# Nanobody changes against a RelE/ParE family toxin

The most distinctive residue of this site is a glutamate on an exposed stretch of β-strand, a negative charge with greasy neighbours on both sides. A binder here has to satisfy that charge and still cover the oily surface around it. The target is a type II toxin-antitoxin system RelE/ParE family toxin from Pseudomonadota, and the binder is a nanobody.

Structures and binding outcomes alike were computed here; none was measured in a laboratory.

Target sequence: MNAQHAHKLKLILSAMHVAEQADDLRAPASWRLHTLSGRYVGYWSLTVNGNWRVIFKFVGNDIELVDYLDYH

Starting binder sequence: QVQLQESGGGLVQAGGSLRLSCAASERIGSNYILGWFRQGPGKEREFAAAITQIGGLTYYADSVKGRFTISRDNDKNTVYLQMNSLKPDDTAVYYCAAGRLFFSRNFGGPERFDYWGQGTQVTVSS

Backbone model:
């Protein structure tokens, strides 16, 4: 993992740690916050870079990390 | 399925150092956090330190911040806790634990952790 990837991932995880609601994660726009559908309804996605995604869900006001994956 | 095994506990004088290790029997998933809880005599099990699988972010309880350092070796599926400037109040059984990463105070407490080691005793004499 290069330094830019690691840095951006750290920023995202730190923001998720303090977030209380989805709007807290909508800036910056490059994170491309959006909900998922189908069998993944209830999950959210943030873009780290390229194809890499952080997938998570809210449990009350807390965030559970569901996956970190390379999306093609 | 995943088994965690602690080592490195023992008796040490106040001001001394110990390094704890926690070996996992297999690779832990990327959505997990690994860490250490401790339980002193007559006390509840409390969070001490943790490190995320992705990003390698570290977190510390206020009581150990600046004195303890958590790290990991990805090749060995092993997490370490370097404990410096030990005090008698650090006397406890130290438990390695792994669970899905929840971003809440103390990661939701021990109830949110799926896997636990058997514990290793650390005793700090004055």
């Amino acid at each position: 993992m290069n330094a830019q990837h690691a840095h951006k991932l750290k920023l995202i995880l730190s923001a998720m740690h303090v977030a209380e609601q989805a709007d807290d994660l909508r800036a910056p726009a490059s994170w491309r916050l959006h909900t998922l559908s189908g069998r993944y309804v209830g999950y959210w996605s943030l873009t780290v870079n390229g194809n890499w995604r952080v997938i998570f869900k809210f449990v009350g006001n807390d965030i559970e990390l569901v996956d970190y994956l390379d999306y093609h | 399925q995943v088994q965690l095994q602690e080592s490195g506990g023992g008796l040490v004088q106040a001001g001394g150092s110990l390094r704890l290790s926690c070996a996992a029997s297999e690779r832990i998933g990327s959505n997990y956090i690994l860490g250490w809880f401790r339980q002193g005599p007559g006390k509840e099990r409390e969070f001490a330190a943790a490190i995320t699988q992705i990003g390698g972010l570290t977190y510390y309880a206020d009581s150990v911040k600046g004195r303890f350092t958590i790290s990991r070796d990805n090749d060995k599926n092993t997490v370490y806790l370097q404990m410096n400037s030990l005090k008698p109040d650090d006397t406890a059984v130290y438990y390695c634990a792994a669970g899905r990463l929840f971003f809440s105070r103390n990661f939701g407490g021990p109830e949110r952790f799926d896997y636990w080691g058997q514990g290793t005793q650390v005793t700090v004499s004055s």

Residues are numbered sequentially along each chain, not by an antibody scheme. The glutamate is the target's E64, in the strand segment D62 to V66. Beside it lies a helix offering L9, K10, L13, M16 and H17. In the starting model, the binder's CDR3 ran along the strand: R100 made a salt bridge with E64, while L101 and F103 paired backbone to backbone with L65 and I63. CDR2 covered the helix through I54, L57 and Y59, and N31 in CDR1 reached L65 and V66.

## Trial 1: R100Y and F103K

Predicted binding to the target after R100Y and F103K: reduced, tentatively. The working design stayed as it was. Binder R100 had paired with target E64, and binder F103 had filled a pocket formed by L13, M16, H17 and I63. Neither replacement was placed with confidence. The pair removed a positive charge facing E64 and put another into a greasy pocket, which may explain the loss, though the two effects could not be separated.

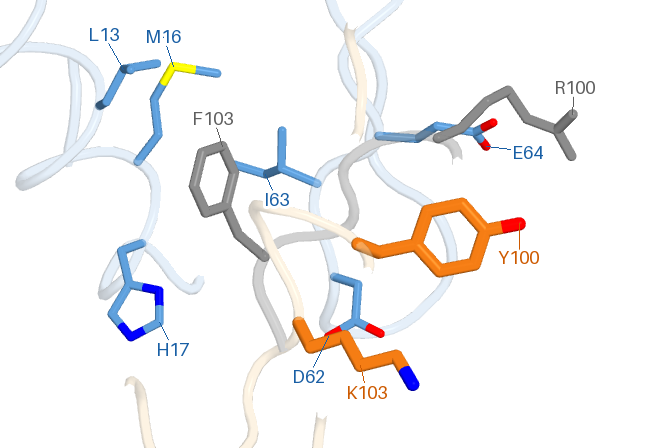
R100Y and F103K near target residues L13, M16, H17, D62, I63 and E64, with the old side chains in gray, the new ones in orange and the target's residues in blue. The close-ups each come from a single predicted structure, whose polar contacts are dashed; the discussion ignores those that don't recur across predictions.

## Trial 2: F103Y

Annotation for the binder: F103Y was predicted to make it bind the target far worse. The change was dropped. F103 had packed on target L13, M16, H17 and I63 while its backbone paired with I63. The model gave Y103 no dependable position. Tyrosine keeps the aromatic ring but adds a polar hydroxyl, probably a poor fit for so oily a pocket.

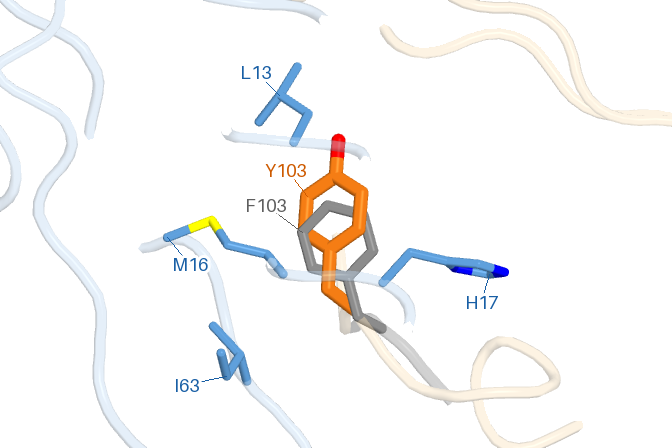
F103Y beside target residues L13, M16, H17 and I63.

## Trial 3: F102W

Note re F102W: predicted to weaken affinity for the target. F102 therefore remained in the working design. It had rested against the target's E64, next door to the pocket residue at 103. The larger tryptophan could not be positioned reliably, so its contacts are unknown. Its extra bulk may have been hard to accommodate beside E64.

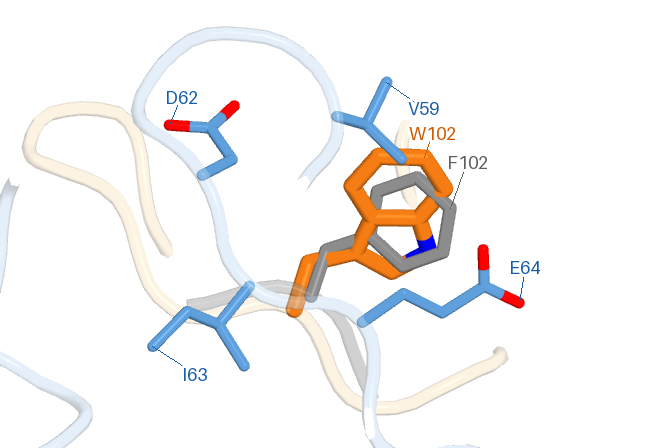
F102W near target residues V59, D62, I63 and E64.

## Trial 4: F102I

Predicted binding of the target by this binder after F102I improved. The working design now carried I102. The new side chain lay against target E64, just as the phenylalanine had, so the contact list alone does not account for the gain. One plausible reading is that a compact aliphatic side chain suited this spot better than a bulky aromatic one.

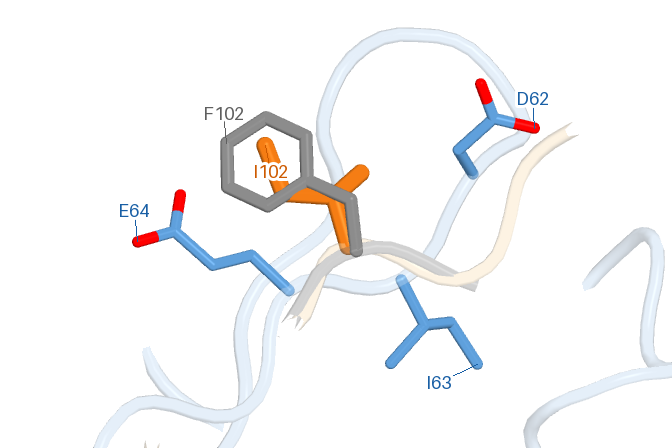
F102I beside target residues D62, I63 and E64.

## Trial 5: G55A

Predicted engagement of the target by the G55A variant persisted essentially unchanged. G55 was kept. This CDR2 glycine had only grazed target L9, K10 and L13, whereas A55 settled against L9. A single methyl group adds little surface, which may be why the new contact made no visible difference.

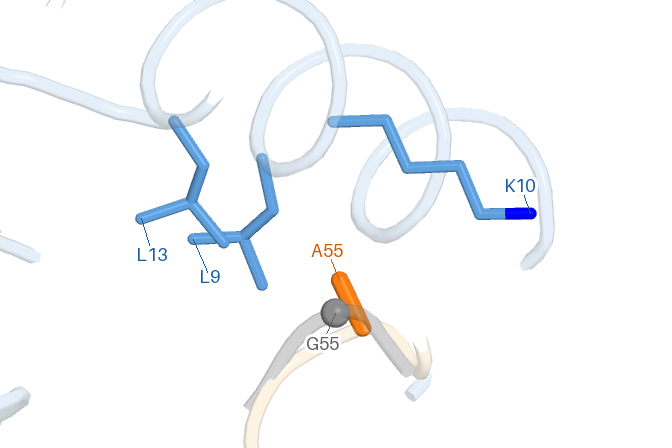
G55A near target residues L9, K10 and L13.

## Trial 6: L101R

Predicted binding to the target after L101R: reduced, tentatively. The working design kept L101. That leucine had packed on target L65 and paired with it backbone to backbone. The arginine had no trustworthy placement, so neither contact could be counted on. Swapping an oily side chain for a charged one probably suited the greasy L65 badly, even with E64 nearby.

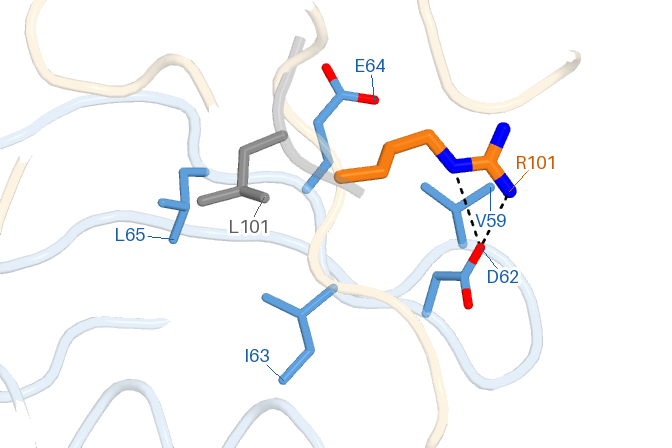
L101R near target residues V59, D62, I63, E64 and L65.

## Trial 7: R112F

Annotation for the binder: R112F was predicted to make it bind the target worse. R112 stayed. Near the end of CDR3, it had made only a glancing contact with target V59, and F112 found no lasting partner at all. Elsewhere, binder S104 gained an H-bond to D62 while L57 lost its packing on K10. The contacts explain the result only partly; losing a positive charge near the acidic D62 and E64 may have contributed.

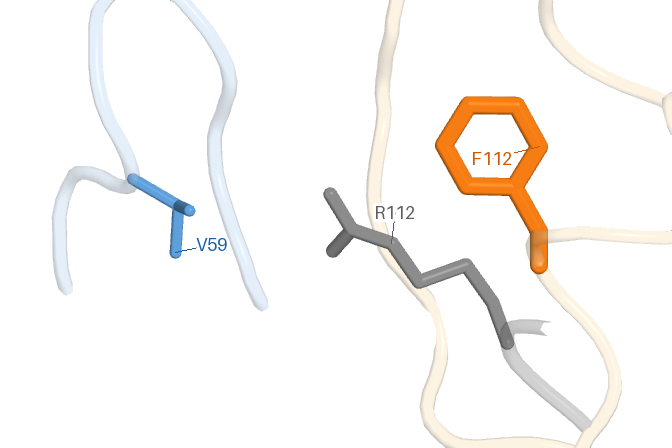
R112F beside target residue V59.

## Trial 8: Y59H

Note re Y59H: predicted to weaken affinity for the target. Y59 was retained. In CDR2 it had packed on the target's H17, a contact that shrank to a light touch with H59. The binder also lost the H-bond from N31 to the backbone of V66 and the packing of L57 on K10. Histidine's smaller, more polar ring probably covered H17 less well.

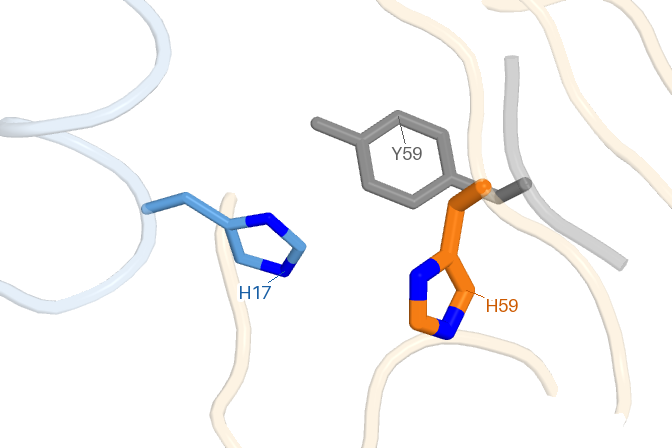
Y59H beside target residue H17.

## Trial 9: N31L and L57W

Predicted binding of the target by this binder after N31L and L57W deteriorated greatly. Neither change was carried forward. N31 had packed on target L65 and V66, and its side chain had H-bonded to the backbone of V66. L57 had packed on K10 and L13. Both new side chains lacked a reliable pose. Leucine cannot replace the asparagine's side-chain H-bond, and tryptophan is much larger than leucine, but the trial does not show which change did the harm.

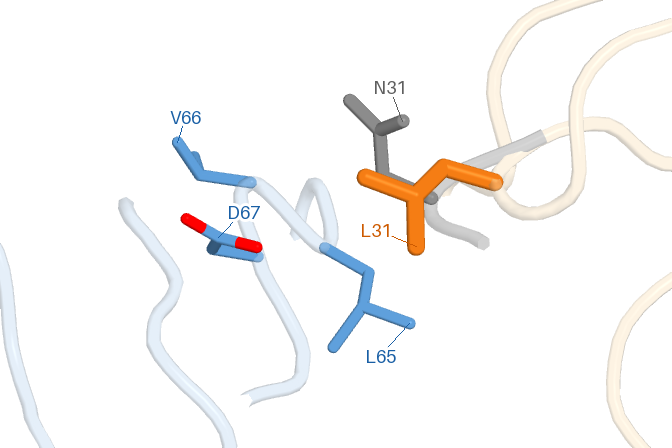
N31L near target residues L65, V66 and D67.

## Trial 10: I54V

Predicted engagement of the target by the I54V variant intensified. V54 joined I102 in the working design. I54 had packed on target L9, L13, L65 and Y68; the shorter valine kept all of these except L13. The H-bond from N31 to the backbone of V66 also disappeared. On contacts alone this looks like a step back, so the predicted gain remains unexplained.

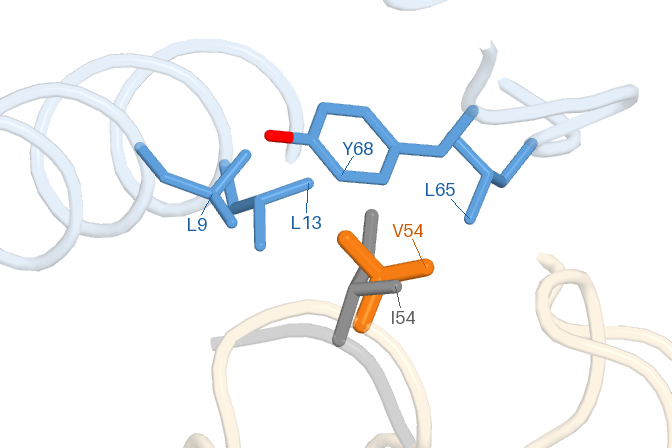
I54V among target residues L9, L13, L65 and Y68.

## Trial 11: I102T

Predicted binding to the target after I102T: greatly reduced, tentatively. I102 stayed in the working design. It had packed on target E64, while T102 merely brushed D62, I63 and E64. An H-bond between binder Y59 and target H17 was lost as well. Threonine is more polar than isoleucine, and the poorer packing is a likely cause of the drop.

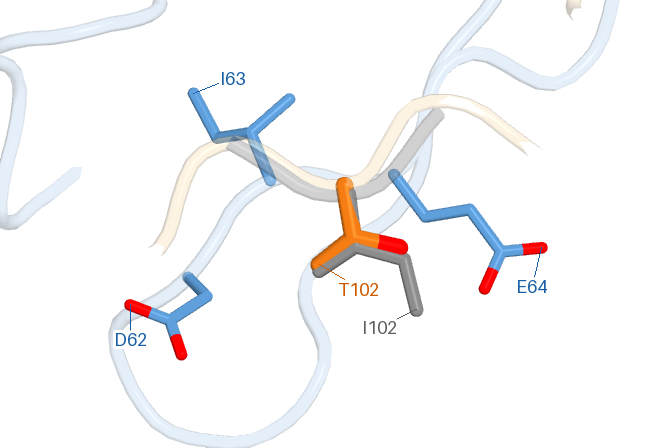
I102T beside target residues D62, I63 and E64.

## Trial 12: V54L and G55A

Annotation for the binder: V54L and G55A together were predicted to make it bind the target better. Both were carried forward. L54 kept V54's contacts with target L9, L65 and Y68 and added L13, while A55 packed on L9. N31 regained its H-bond to the backbone of V66, and I102 now also touched V59 and D62. The H-bond between Y59 and H17 was lost. The extra oily surface over the helix may have helped, but the share owed to each change is unknown.

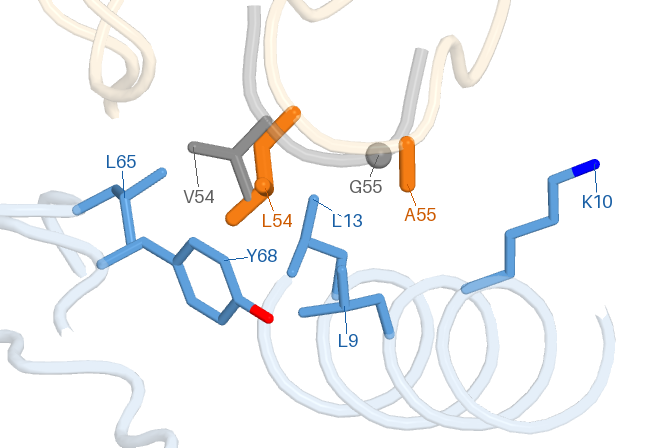
V54L and G55A near target residues L9, K10, L13, L65 and Y68.

## Trial 13: F103L

Note re F103L: predicted to weaken affinity for the target greatly. F103 was kept. L103 still packed on target L13 and M16 and preserved the backbone pairing with I63, but its side chain no longer covered H17 or I63. The backbone of S104 gained an H-bond to H17, R112 exchanged a salt bridge with E64 for one with D62, and I102 left V59. The smaller side chain probably underfilled the pocket in this setting.

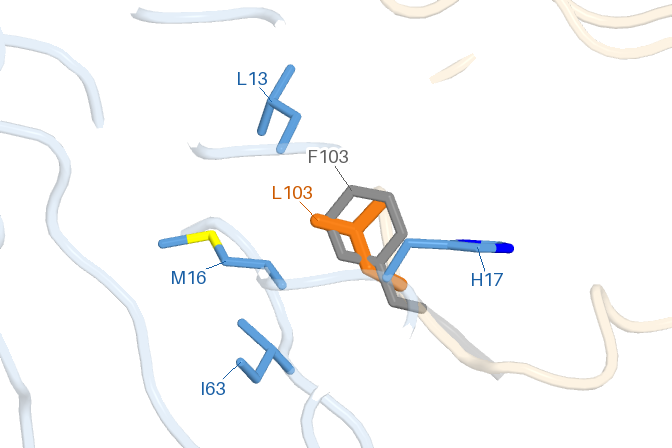
F103L in the pocket of target residues L13, M16, H17 and I63.

## Trial 14: N31I and L101N

Predicted binding of the target by this binder after N31I and L101N deteriorated greatly. The working design kept N31 and L101. Before the changes, N31 had packed on target L65 and V66 and H-bonded to the backbone of V66, while L101 had packed on L65 and paired with its backbone. Neither new residue could be placed with confidence. The swap put an oily side chain where a polar one had H-bonded and a polar one where an oily one had packed, a likely mismatch whose halves cannot be judged separately.

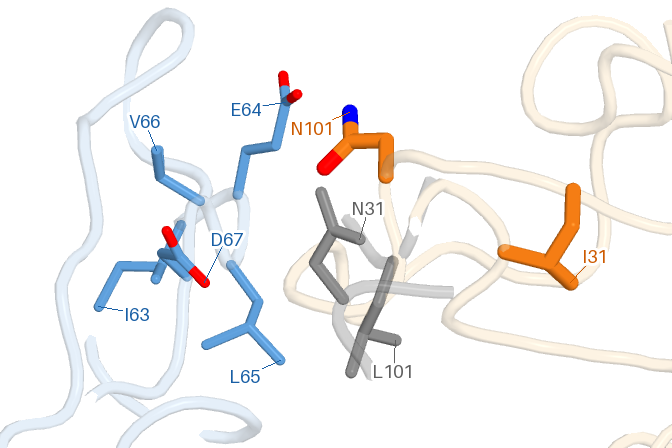
N31I and L101N laid onto the earlier design's pose, with target residues I63, E64, L65, V66 and D67.

## Trial 15: L57V, F103L and S104G

Predicted engagement of the target by the L57V, F103L and S104G variant intensified. All three changes entered the working design. V57 held the old contacts with target K10 and L13. L103 packed on L13, M16 and H17 and kept its backbone pairing with I63. G104 gave up S104's packing on D62 but made a backbone H-bond to H17.

Nearby, R100 packed on E64, and R105 formed a salt bridge with E20 and a backbone H-bond to D62. Against that, N31 lost its H-bond to V66, L54 lost L13 and I102 lost V59. The new charge pairing may have helped. F103L had fared badly alone, so its acceptance here appears to depend on its companions.

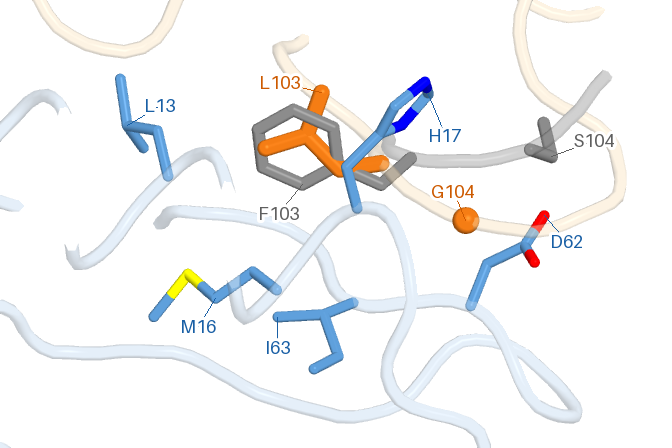
F103L and S104G near target residues L13, M16, H17, D62 and I63.

## Trial 16: R105E

Predicted binding to the target after R105E: greatly reduced, tentatively. R105 stayed. It had made a salt bridge with target E20 and a backbone H-bond to D62. E105 had no dependable pose. The change reversed the charge facing an acidic partner, so repulsion is a reasonable explanation.

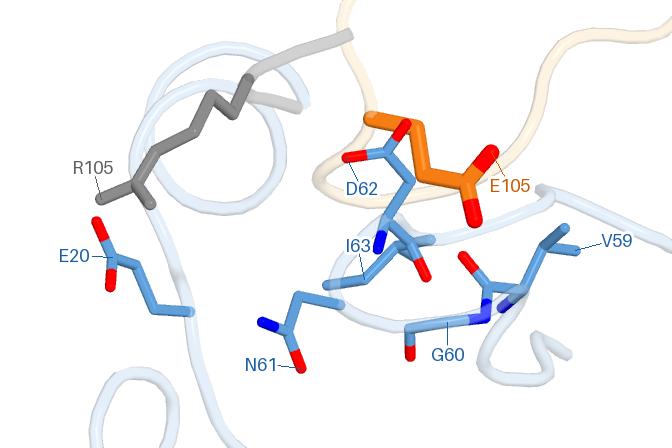
R105E laid onto the earlier design's pose, with target residues E20, V59, G60, N61, D62 and I63.

## Trial 17: L54M

Annotation for the binder: L54M was predicted to make it bind the target worse. L54 was kept. M54 touched the same target residues, L9, L65 and Y68. I102 gained D62, L103 gained L65, and R105 paired backbone to backbone with H17, but R105 lost its backbone H-bond to D62 and N31 lost its packing on L65. These mixed shifts do not clearly explain the decline.

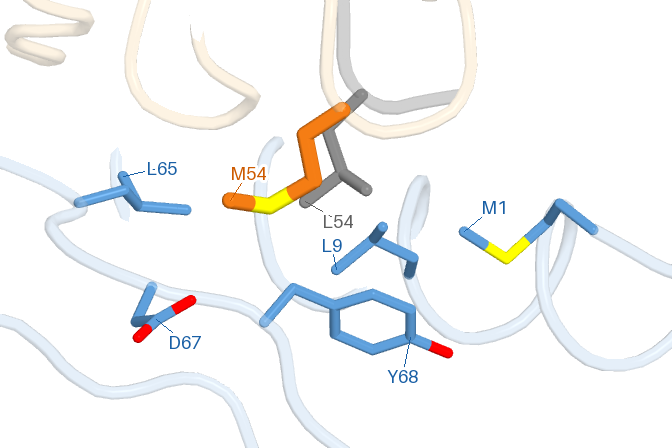
L54M near target residues M1, L9, L65, D67 and Y68.

## The final design

The best design overall was the one reached in trial 15. It differed from the start by I54L, G55A, L57V, F102I, F103L and S104G, and was predicted to bind far better than the starting binder. Its modelled interface was confident, and included salt bridges from R100 to E64, R105 to E20 and R112 to D62.

Final binder sequence: QVQLQESGGGLVQAGGSLRLSCAASERIGSNYILGWFRQGPGKEREFAAAITQLAGVTYYADSVKGRFTISRDNDKNTVYLQMNSLKPDDTAVYYCAAGRLILGRNFGGPERFDYWGQGTQVTVSS

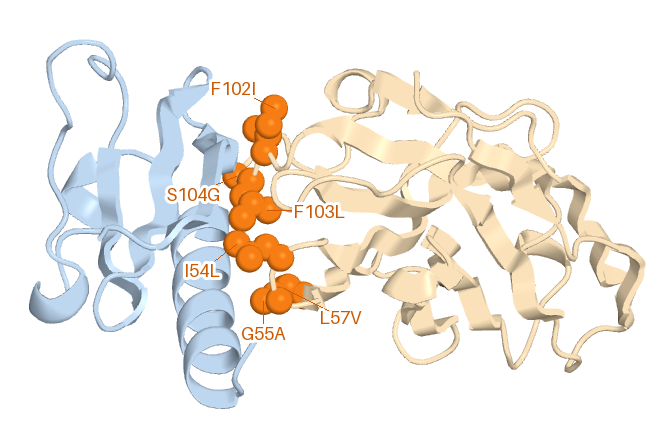
The whole final complex, with the target in pale blue, the binder in pale orange and the side chains that differ from the start shown as orange spheres.

## What this target wants from a binder

The predictions favored a binder that laid CDR3 along the target's D62 to L65 strand and covered the neighbouring helix with CDR2. At 101, an oily leucine suited L65; arginine did worse, and asparagine failed in company with N31I. At 102, compact, aliphatic isoleucine was favored over phenylalanine, tryptophan and threonine.

Position 103 depended on its surroundings. Phenylalanine served well at first, and leucine was favored only alongside V57 and G104. Tyrosine was disfavored there, as was lysine when paired with R100Y.

On the helix side, aliphatic residues suited 54, with leucine plus A55 ranking best and methionine falling behind leucine. Valine at 57 came in with other changes, so its own value is uncertain. Tyrosine was favored over histidine at 59, against H17. Asparagine at 31 is worth keeping, with some doubt, since both oily replacements were tried only with partners.

The target's acidic residues favored positive charge: arginine at 105 near E20 and at 112 near D62 and E64. R100 facing E64 fits the same pattern, though its loss was never tested alone. The predictions advise against negative charge at 105, polar or charged groups in the greasy pocket at 103, and judging a change at 103 without regard to its neighbours.